# Mutations in an antibody Fv modelled against ribonuclease P protein component 1

The target is ribonuclease P protein component 1, a subunit of the enzyme that matures the 5′ ends of transfer RNAs. The binding site covers a face of β-strands, with neighbouring loops and a short helix.

Target sequence: MITPQNILRHELTGLDVRVEQAQNQYLNGISGLVVRETRHMVFVKTGTGVKKVAKKGVIFRFTLPSGKRVDVTGAVLDMAPEKRINMRIKR

Starting Fv: VH: QVQLVQSGAELKKPGSSVKVSCKASGYDFLLNSMNWVKQAPGQGLEWIGRIYVLVDLTHYNQDFKDKATLTVDKSTNTAYMELSSLRSEDTAVYYCARKESSELDDWGQGTLVTVSS VL: DIQMTQSPSTLSASVGDRVTITCKASENIYDELSWYQQKPGKAPKLLIYGASNLQTGVPSRFSGSGSGTDFTLTISSLQPDDFATYYCGQDYSRSETFGQGTKVEVK

In silico complex, binder last:
């Protein structure tokens, strides 16, 4: 079960997301479904098409399957998805 | 367990500044935001702003953008709020608070700042 | 900014009473509303998140309901520990706002 404490080790595809705050103001308010993730980017299906959002410089708000919402600093996500999912998270 | 321990009460003169600290423990300080809230005597809660600690990214309530400055010291897990050009209406209890699930889950004990001549 | 309006401002009640407090948002905030309890000299305490979810450690006599613009906090049977001031707050917008508070006091 994906939780606020383990989201960094989970695949992001399939989660609802909103750009909560971005250094590039053009990105603010982008929301939709994560359809793809690469080393540096999250691809968000919105009502108007798929937007490519750089992980760095962005605070994402993900909605978990439980309904909980979690703000994640995109810089922490800025690595290959395969590497991130397999990393050990110290408590 | 999460603890937010704030610096002690301050008595300040008009025109001066004050820096309130909030030392965090019991969670990953870098992966959370720190929020600040004002409560004037006998009044309700007013959100001042927040800082996303890892990246030093801030967002302020418009009413406080020229009053408050939020910073962090990552090496000591401490958040700071500085209030400038103090006036009598800045007299209040100031809280720090952090979010885990998009709500203000944990609060500091509050810091009374009194501004008088 | 999204304005949050609570009613009533003050409520007198006795132990055992069912207490209902309302909160109205000036625009749709979906379910991104929280309820806080504050006692004199103390920091606020989170009771309810996401409009209806009970925070860990909060007694089950507290419940929240509503979505969109109209929200309600209910205490099913008021206890002595529940005399306090209650605030709603929204985190849908980037700038958080709170209701003005509802003081629940001894009748």
């Amino acid at each position: 079960m994906i939780t606020p404490q383990n989201i960094l080790r989970h695949e992001l595809t399939g989660l609802d997301v909103r750009v909560e705050q971005a250094q590039n103001q053009y990105l603010n308010g982008i929301s939709g479904l994560v359809v793809r993730e690469t080393r540096h980017m999250v691809f968000v299906k919105t009502g108007t098409g798929v937007k490519k959002v750089a992980k760095k410089g962005v605070i994402f708000r993900f909605t978990l399957p439980s309904g909980k919402r979690v703000d994640v600093t995109g810089a922490v996500l800025d690595m290959a998805p395969e590497k991130r999912i397999n990393m050990r998270i110290k408590r | 367990q999460v603890q937010l321990v704030q610096s002690g009460a301050e008595l300040k003169k008009p025109g001066s500044s004050v820096k309130v600290s909030c030392k965090a423990s019991g969670y990953d300080f870098l992966l959370n935001s720190m929020n600040w809230v004002k409560q004037a005597p006998g009044q309700g809660l007013e959100w001042i702003g927040r800082i996303y600690v890892l990246v030093d990214l801030t967002h302020y309530n418009q009413d406080f953008k020229d009053k408050a400055t939020l910073t962090v010291d990552k090496s000591t897990n401490t958040a700071y709020m500085e209030l400038s050009s103090l006036r009598s209406e800045d007299t209040a209890v100031y809280y720090c608070a952090r979010k885990e699930s998009s709500e203000l889950d944990d609060w500091g004990q509050g810091t009374l700042v009194t501004v008088s001549s | 900014d999204i304005q949050m309006t609570q009613s009533p401002s003050t409520l007198s009640a006795s132990v055992g009473d069912r207490v209902t407090i309302t909160c109205k948002a000036s625009e749709n905030i979906y379910d991104e509303l929280s309820w806080y309890q504050q006692k004199p000299g103390k920091a606020p305490k989170l009771l309810i998140y996401g409009a209806s979810n009970l925070q860990t450690g909060v007694p089950s006599r507290f419940s929240g309901s509503g979505s969109g613009t109209d929200f309600t906090l209910t205490i099913s049977s008021l206890q002595p520990d529940d005399f306090a001031t209650y605030y709603c707050g929204q985190d849908y917008s980037r700038s958080e706002t709170f209701g003005q508070g509802t003081k629940v006091e001894v009748k």

All structures and changes in binding come from computation, not measurement. Numbering is sequential along each chain, rather than by an antibody scheme.

At the start, the light chain meets target Arg18, Arg61 and Arg69 with acidic side chains, while heavy CDR-H2 lies against target Gln21, Ile59, Asp71 and Thr73. Each design is built on the running best, initially this Fv.

## Heavy S102D

The binder with heavy S102D should bind the target far less avidly than the running best. Ser102, in CDR-H3, rests against target Arg69. Aspartate might seem a natural partner for arginine, but the variant has no reliable modelled placement, so the cause remains open.

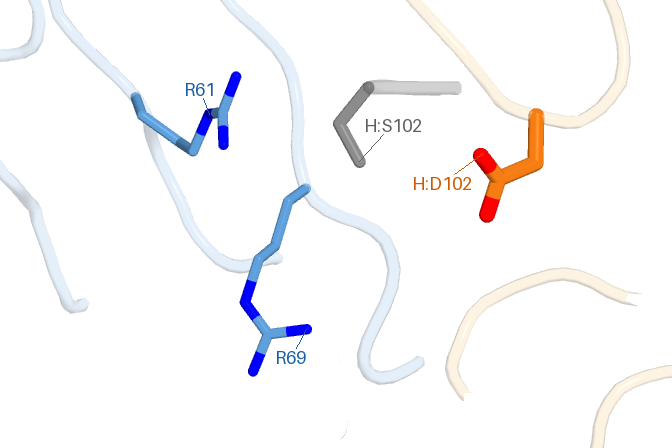
Heavy S102D overlaid on the earlier pose near target Arg61 and Arg69, with the old side chain gray, the new one orange and target residues blue. Each close-up shows one of several predicted models, with close polar atoms joined by dashes; the text goes by what most predictions agree on, which may be fewer bonds.

## Heavy S102Y

The heavy S102Y variant's affinity is estimated to be far lower than that of the running best. A large ring replaces the serine beside target Arg69, and again no dependable complex emerges. Both results would fit a position that prefers a small, uncharged residue.

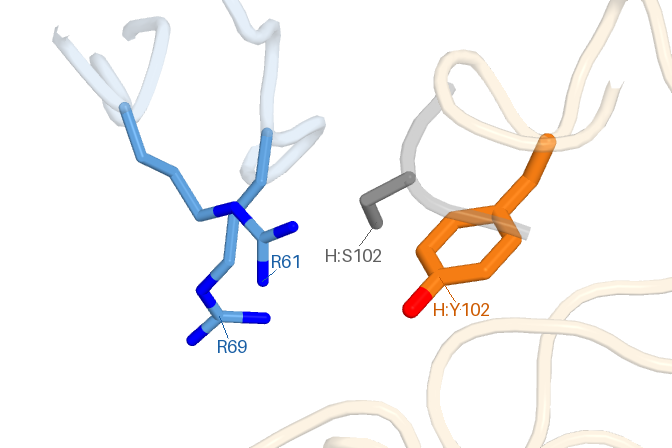
Heavy S102Y overlaid on the earlier pose near target Arg61 and Arg69.

## Heavy L54Y + L57F + light E32Y + R94T

Following these four mutations, the complex shows essentially unchanged predicted binding, and none is kept. In CDR-L1, light Tyr32 trades glutamate's salt bridges to target Arg18, Arg61 and Arg69 for packing against all three. Heavy Tyr54 extends from target Thr73 to Ala75 and Val76.

However, heavy Phe57 only grazes the surface around target Gln21, light Thr94 gives up arginine's backbone hydrogen bond and packing at target Glu20, and heavy Tyr52 loses its hydrogen bond to target Asp71. Gains and losses may cancel.

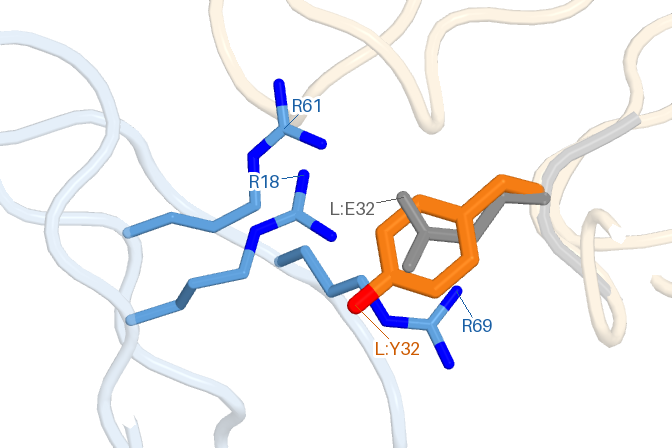
Light E32Y with target Arg18, Arg61 and Arg69.

## Heavy Y52L

The binder with heavy Y52L should bind much less avidly than the running best. Tyr52, in CDR-H2, packs against target Gln21 and Ile59 and hydrogen-bonds to Asp71. Leucine offers neither ring nor hydroxyl, which may explain why the variant cannot be placed reliably.

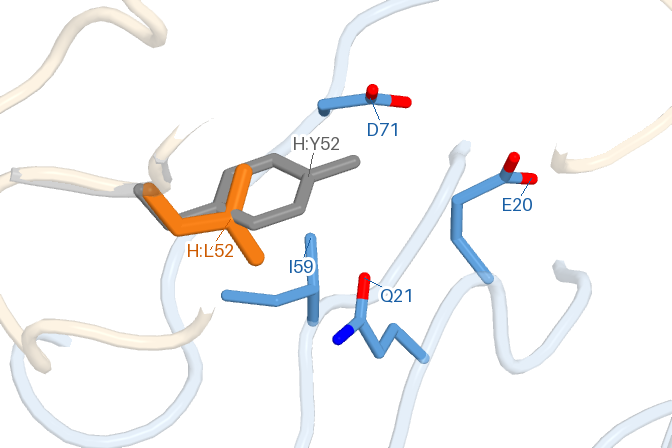
Heavy Y52L overlaid on the earlier pose near target Glu20, Gln21, Ile59 and Asp71.

## Heavy L57M

The heavy L57M variant's affinity is estimated to be higher, and it becomes the running best. Leu57, in CDR-H2, packs only against target Gln21, whereas methionine also reaches Gln23, Gly57 and Ile59. Its flexible, unbranched side chain probably follows this surface better than leucine or a rigid phenylalanine ring.

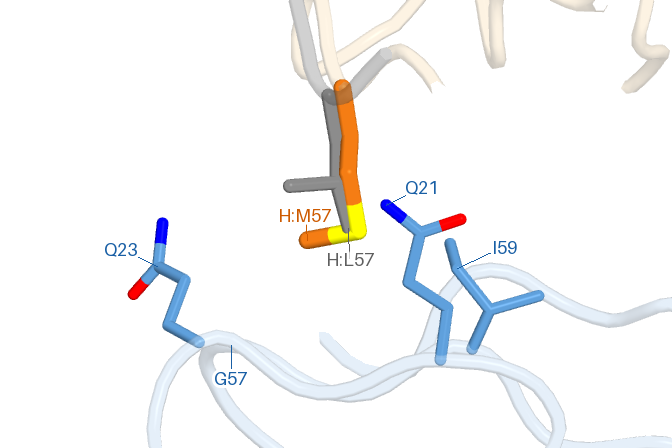
Heavy L57M with target Gln21, Gln23, Gly57 and Ile59.

## Heavy Y52K + light R94L

Following heavy Y52K + light R94L, the complex shows severely impaired predicted binding. Lysine could in principle pair with target Asp71, but it removes the ring lying on Ile59. Leucine replaces the CDR-L3 arginine that packs against target Glu20 and Gln21. No credible pose results, and the two effects cannot be separated.

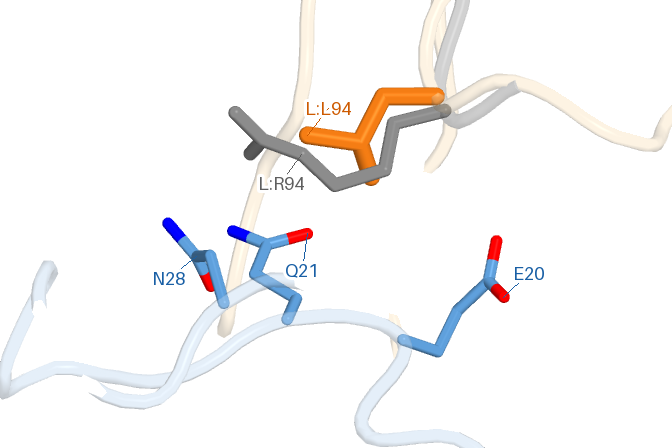
Light R94L overlaid on the earlier pose near target Glu20, Gln21 and Asn28.

## Light D31N

The binder with light D31N should bind about as avidly as the running best, which retains aspartate. The salt bridge from this CDR-L1 position to target Arg69 becomes a hydrogen bond, suggesting that a neutral polar partner suffices.

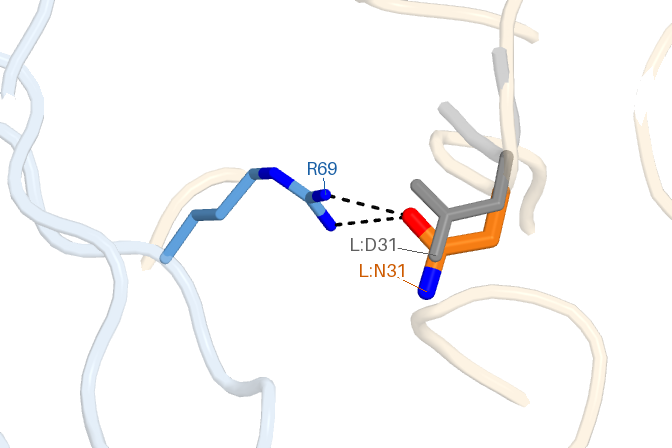
Light D31N with target Arg69.

## Heavy Y52I + light S93T

This variant's affinity is estimated to be far below that of the running best, and its placement is uncertain. Light Ser93 only brushes target Glu20, whereas heavy Tyr52 engages Ile59 and Asp71. Given the Y52L result, loss of the tyrosine is the likelier cause.

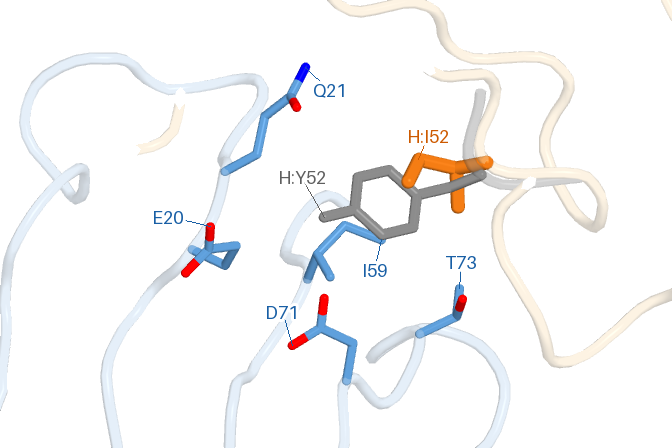
Heavy Y52I overlaid on the earlier pose near target Gln21, Ile59 and Asp71.

## Heavy R50G + V55L + M57E + light D31G

Following these mutations, predicted binding is greatly impaired, with no trustworthy pose. Heavy Met57 becomes charged beside target Ile59, heavy Val55 grows beside Thr73, and light Asp31 can no longer pair with Arg69. Heavy Arg50 had only skimmed target Glu20. No single mutation can be blamed.

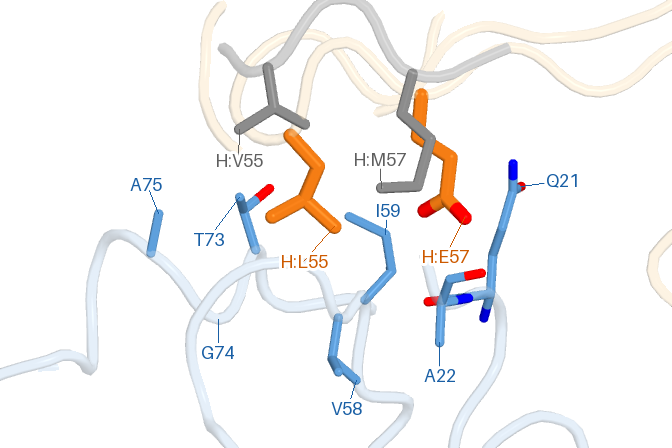
Heavy M57E + V55L overlaid on the earlier pose near target Gln21, Ile59 and Thr73.

## Heavy M57Q

The binder with heavy M57Q should bind far less avidly than the running best. Glutamine resembles methionine in length, but it only grazes target Gln21 and Gln23 and leaves Gly57 and Ile59. The hydrogen bond from heavy Tyr52 to target Asp71 also disappears. The patch appears to need a nonpolar side chain as well as reach.

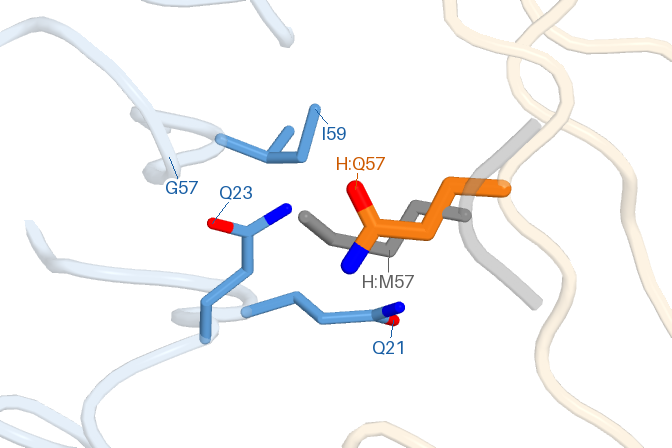
Heavy M57Q with target Gln21, Gln23, Gly57 and Ile59.

## Heavy R50Y + E103L + light Y49G + R94G

This variant's affinity is estimated to be much lower than that of the running best. The glycines remove the packing of light framework Tyr49 against target Lys68 and of light Arg94 against Glu20 and Gln21. The two heavy positions had little or no target contact. Without a reliable pose, lost packing cannot be distinguished from disturbed loops.

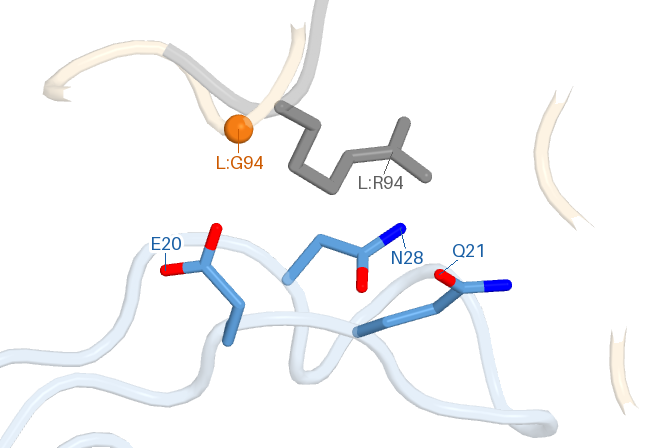
Light R94G overlaid on the earlier pose near target Glu20, Gln21 and Asn28.

## Heavy S102T + light Y92G

Following heavy S102T + light Y92G, the complex shows impaired predicted binding. Heavy Thr102 packs against target Arg61 and Arg69, where serine has no stable contact in the running best, and light Gly92 keeps the backbone hydrogen bond to target Arg18.

The losses lie elsewhere: heavy Tyr52 no longer hydrogen-bonds to target Asp71, heavy Met57 leaves Ile59, and light Asp91 loses its salt bridge to Arg61. This suggests a shifted interface, which either mutation could cause.

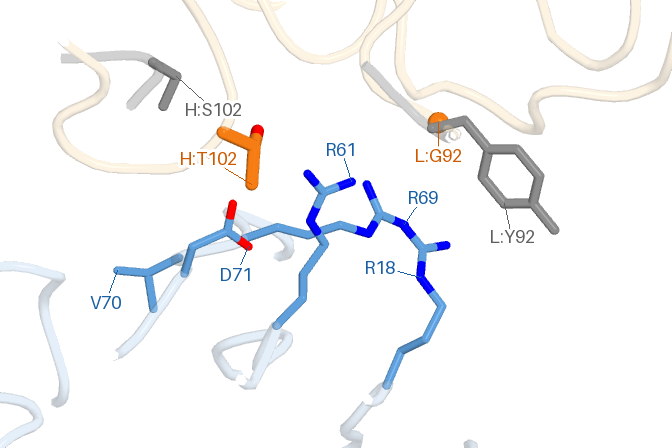
Heavy S102T + light Y92G with target Arg18, Arg61 and Arg69, the earlier binder overlaid on the new pose.

## Heavy D28N + light E32W + Q55E + D91S

The binder with these mutations should bind more avidly than the running best, and all four are carried forward. Light Trp32 replaces salt bridges with packing against target Arg18, Arg61 and Arg69; a broad aromatic ring suits arginine's flat, charged end. Light Ser91 gives up its salt bridge to target Arg61 but keeps the backbone hydrogen bond.

Two positions that lacked stable contacts now engage. Light Glu55, in CDR-L2, forms a salt bridge with target Lys68, and heavy Asn28, in CDR-H1, hydrogen-bonds to the backbone of target Lys90. The gain belongs to the set as a whole.

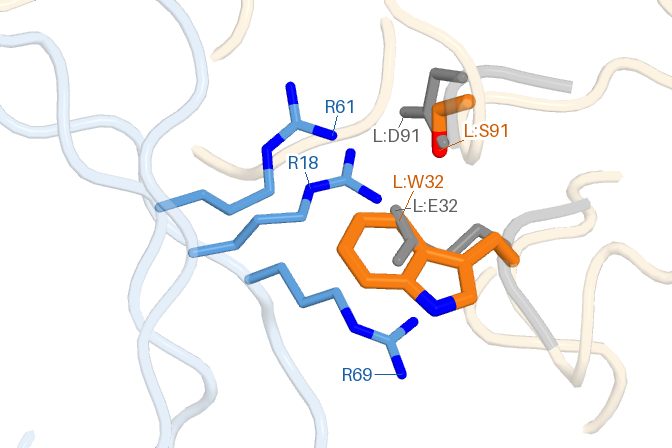
Light E32W + D91S with target Arg18, Arg61 and Arg69.

## Heavy L54G + light W32I + Y49L + Y92E

This variant's affinity is estimated to be far lower than that of the running best. Light Ile32 retains only target Arg69 of the three arginines, light Leu49 leaves Lys68, and heavy Gly54 leaves Thr73. Heavy Tyr52 also detaches from target Asp71. New salt bridges, from light Glu92 to target Arg18 and Arg61 and from heavy Lys99 to Asp71, apparently cannot offset so much lost packing.

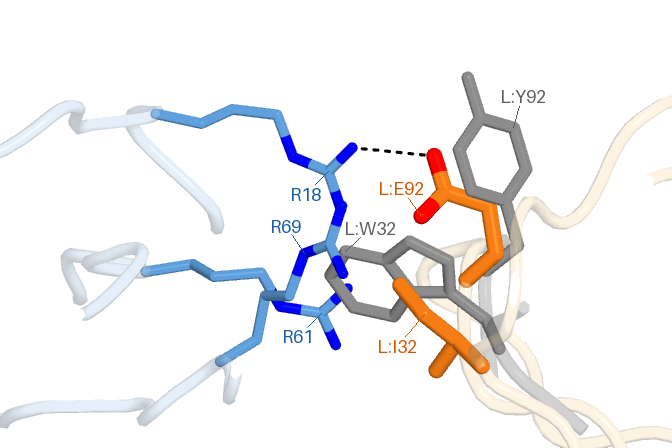
Light W32I + Y92E with target Arg18, Arg61 and Arg69, the earlier binder overlaid on the new pose.

## Heavy K99G + light E96L

Following heavy K99G + light E96L, the complex shows improved predicted binding, and both are kept. Heavy Lys99, in CDR-H3, places a positive charge near target Arg61, so glycine plausibly relieves repulsion. Light position 96, in CDR-L3, has no stable target contact before or after, and contacts do not explain any contribution it makes.

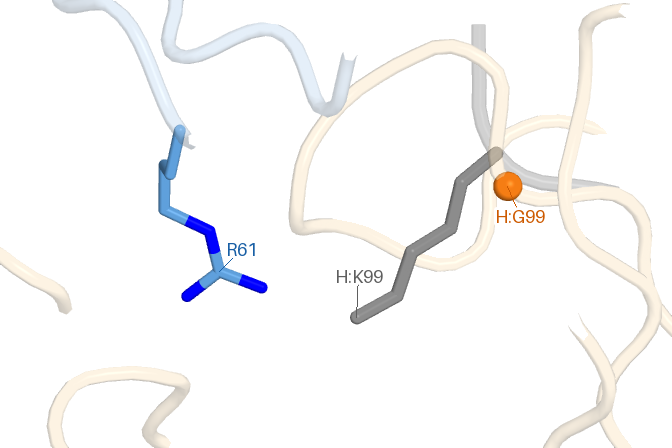
Heavy K99G with target Arg61.

## The final design and what the target favors

The best design carries heavy D28N + L57M + K99G and light E32W + Q55E + D91S + E96L. It is predicted to bind far better than the starting Fv, with a confidently modelled interface.

Final Fv: VH: QVQLVQSGAELKKPGSSVKVSCKASGYNFLLNSMNWVKQAPGQGLEWIGRIYVLVDMTHYNQDFKDKATLTVDKSTNTAYMELSSLRSEDTAVYYCARGESSELDDWGQGTLVTVSS VL: DIQMTQSPSTLSASVGDRVTITCKASENIYDWLSWYQQKPGKAPKLLIYGASNLETGVPSRFSGSGSGTDFTLTISSLQPDDFATYYCGQSYSRSLTFGQGTKVEVK

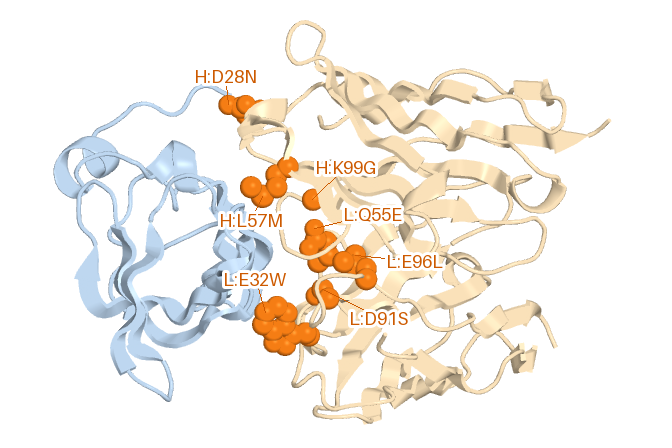
The final complex, with the target pale blue, the binder pale orange and side chains that differ from the start as orange spheres.

On the heavy chain, the predictions favor tyrosine at 52, spanning target Ile59 and Asp71, and flexible, nonpolar methionine at 57, against Gln21 and Ile59. Nonpolar residues at 54 and 55 cover target Thr73, and a small serine at 102 fits beside Arg61 and Arg69.

On the light chain, they favor aspartate or asparagine at 31 for target Arg69. With less certainty, since these positions changed only in groups, they favor tryptophan at 32 across the three arginines, and Tyr49 and Glu55 around target Lys68.

The predictions argue against replacing heavy Tyr52, making heavy 57 polar, or putting aspartate or a bulky ring at heavy 102. More tentatively, they disfavor a positive charge at heavy 99 and giving up broad packing for extra salt bridges.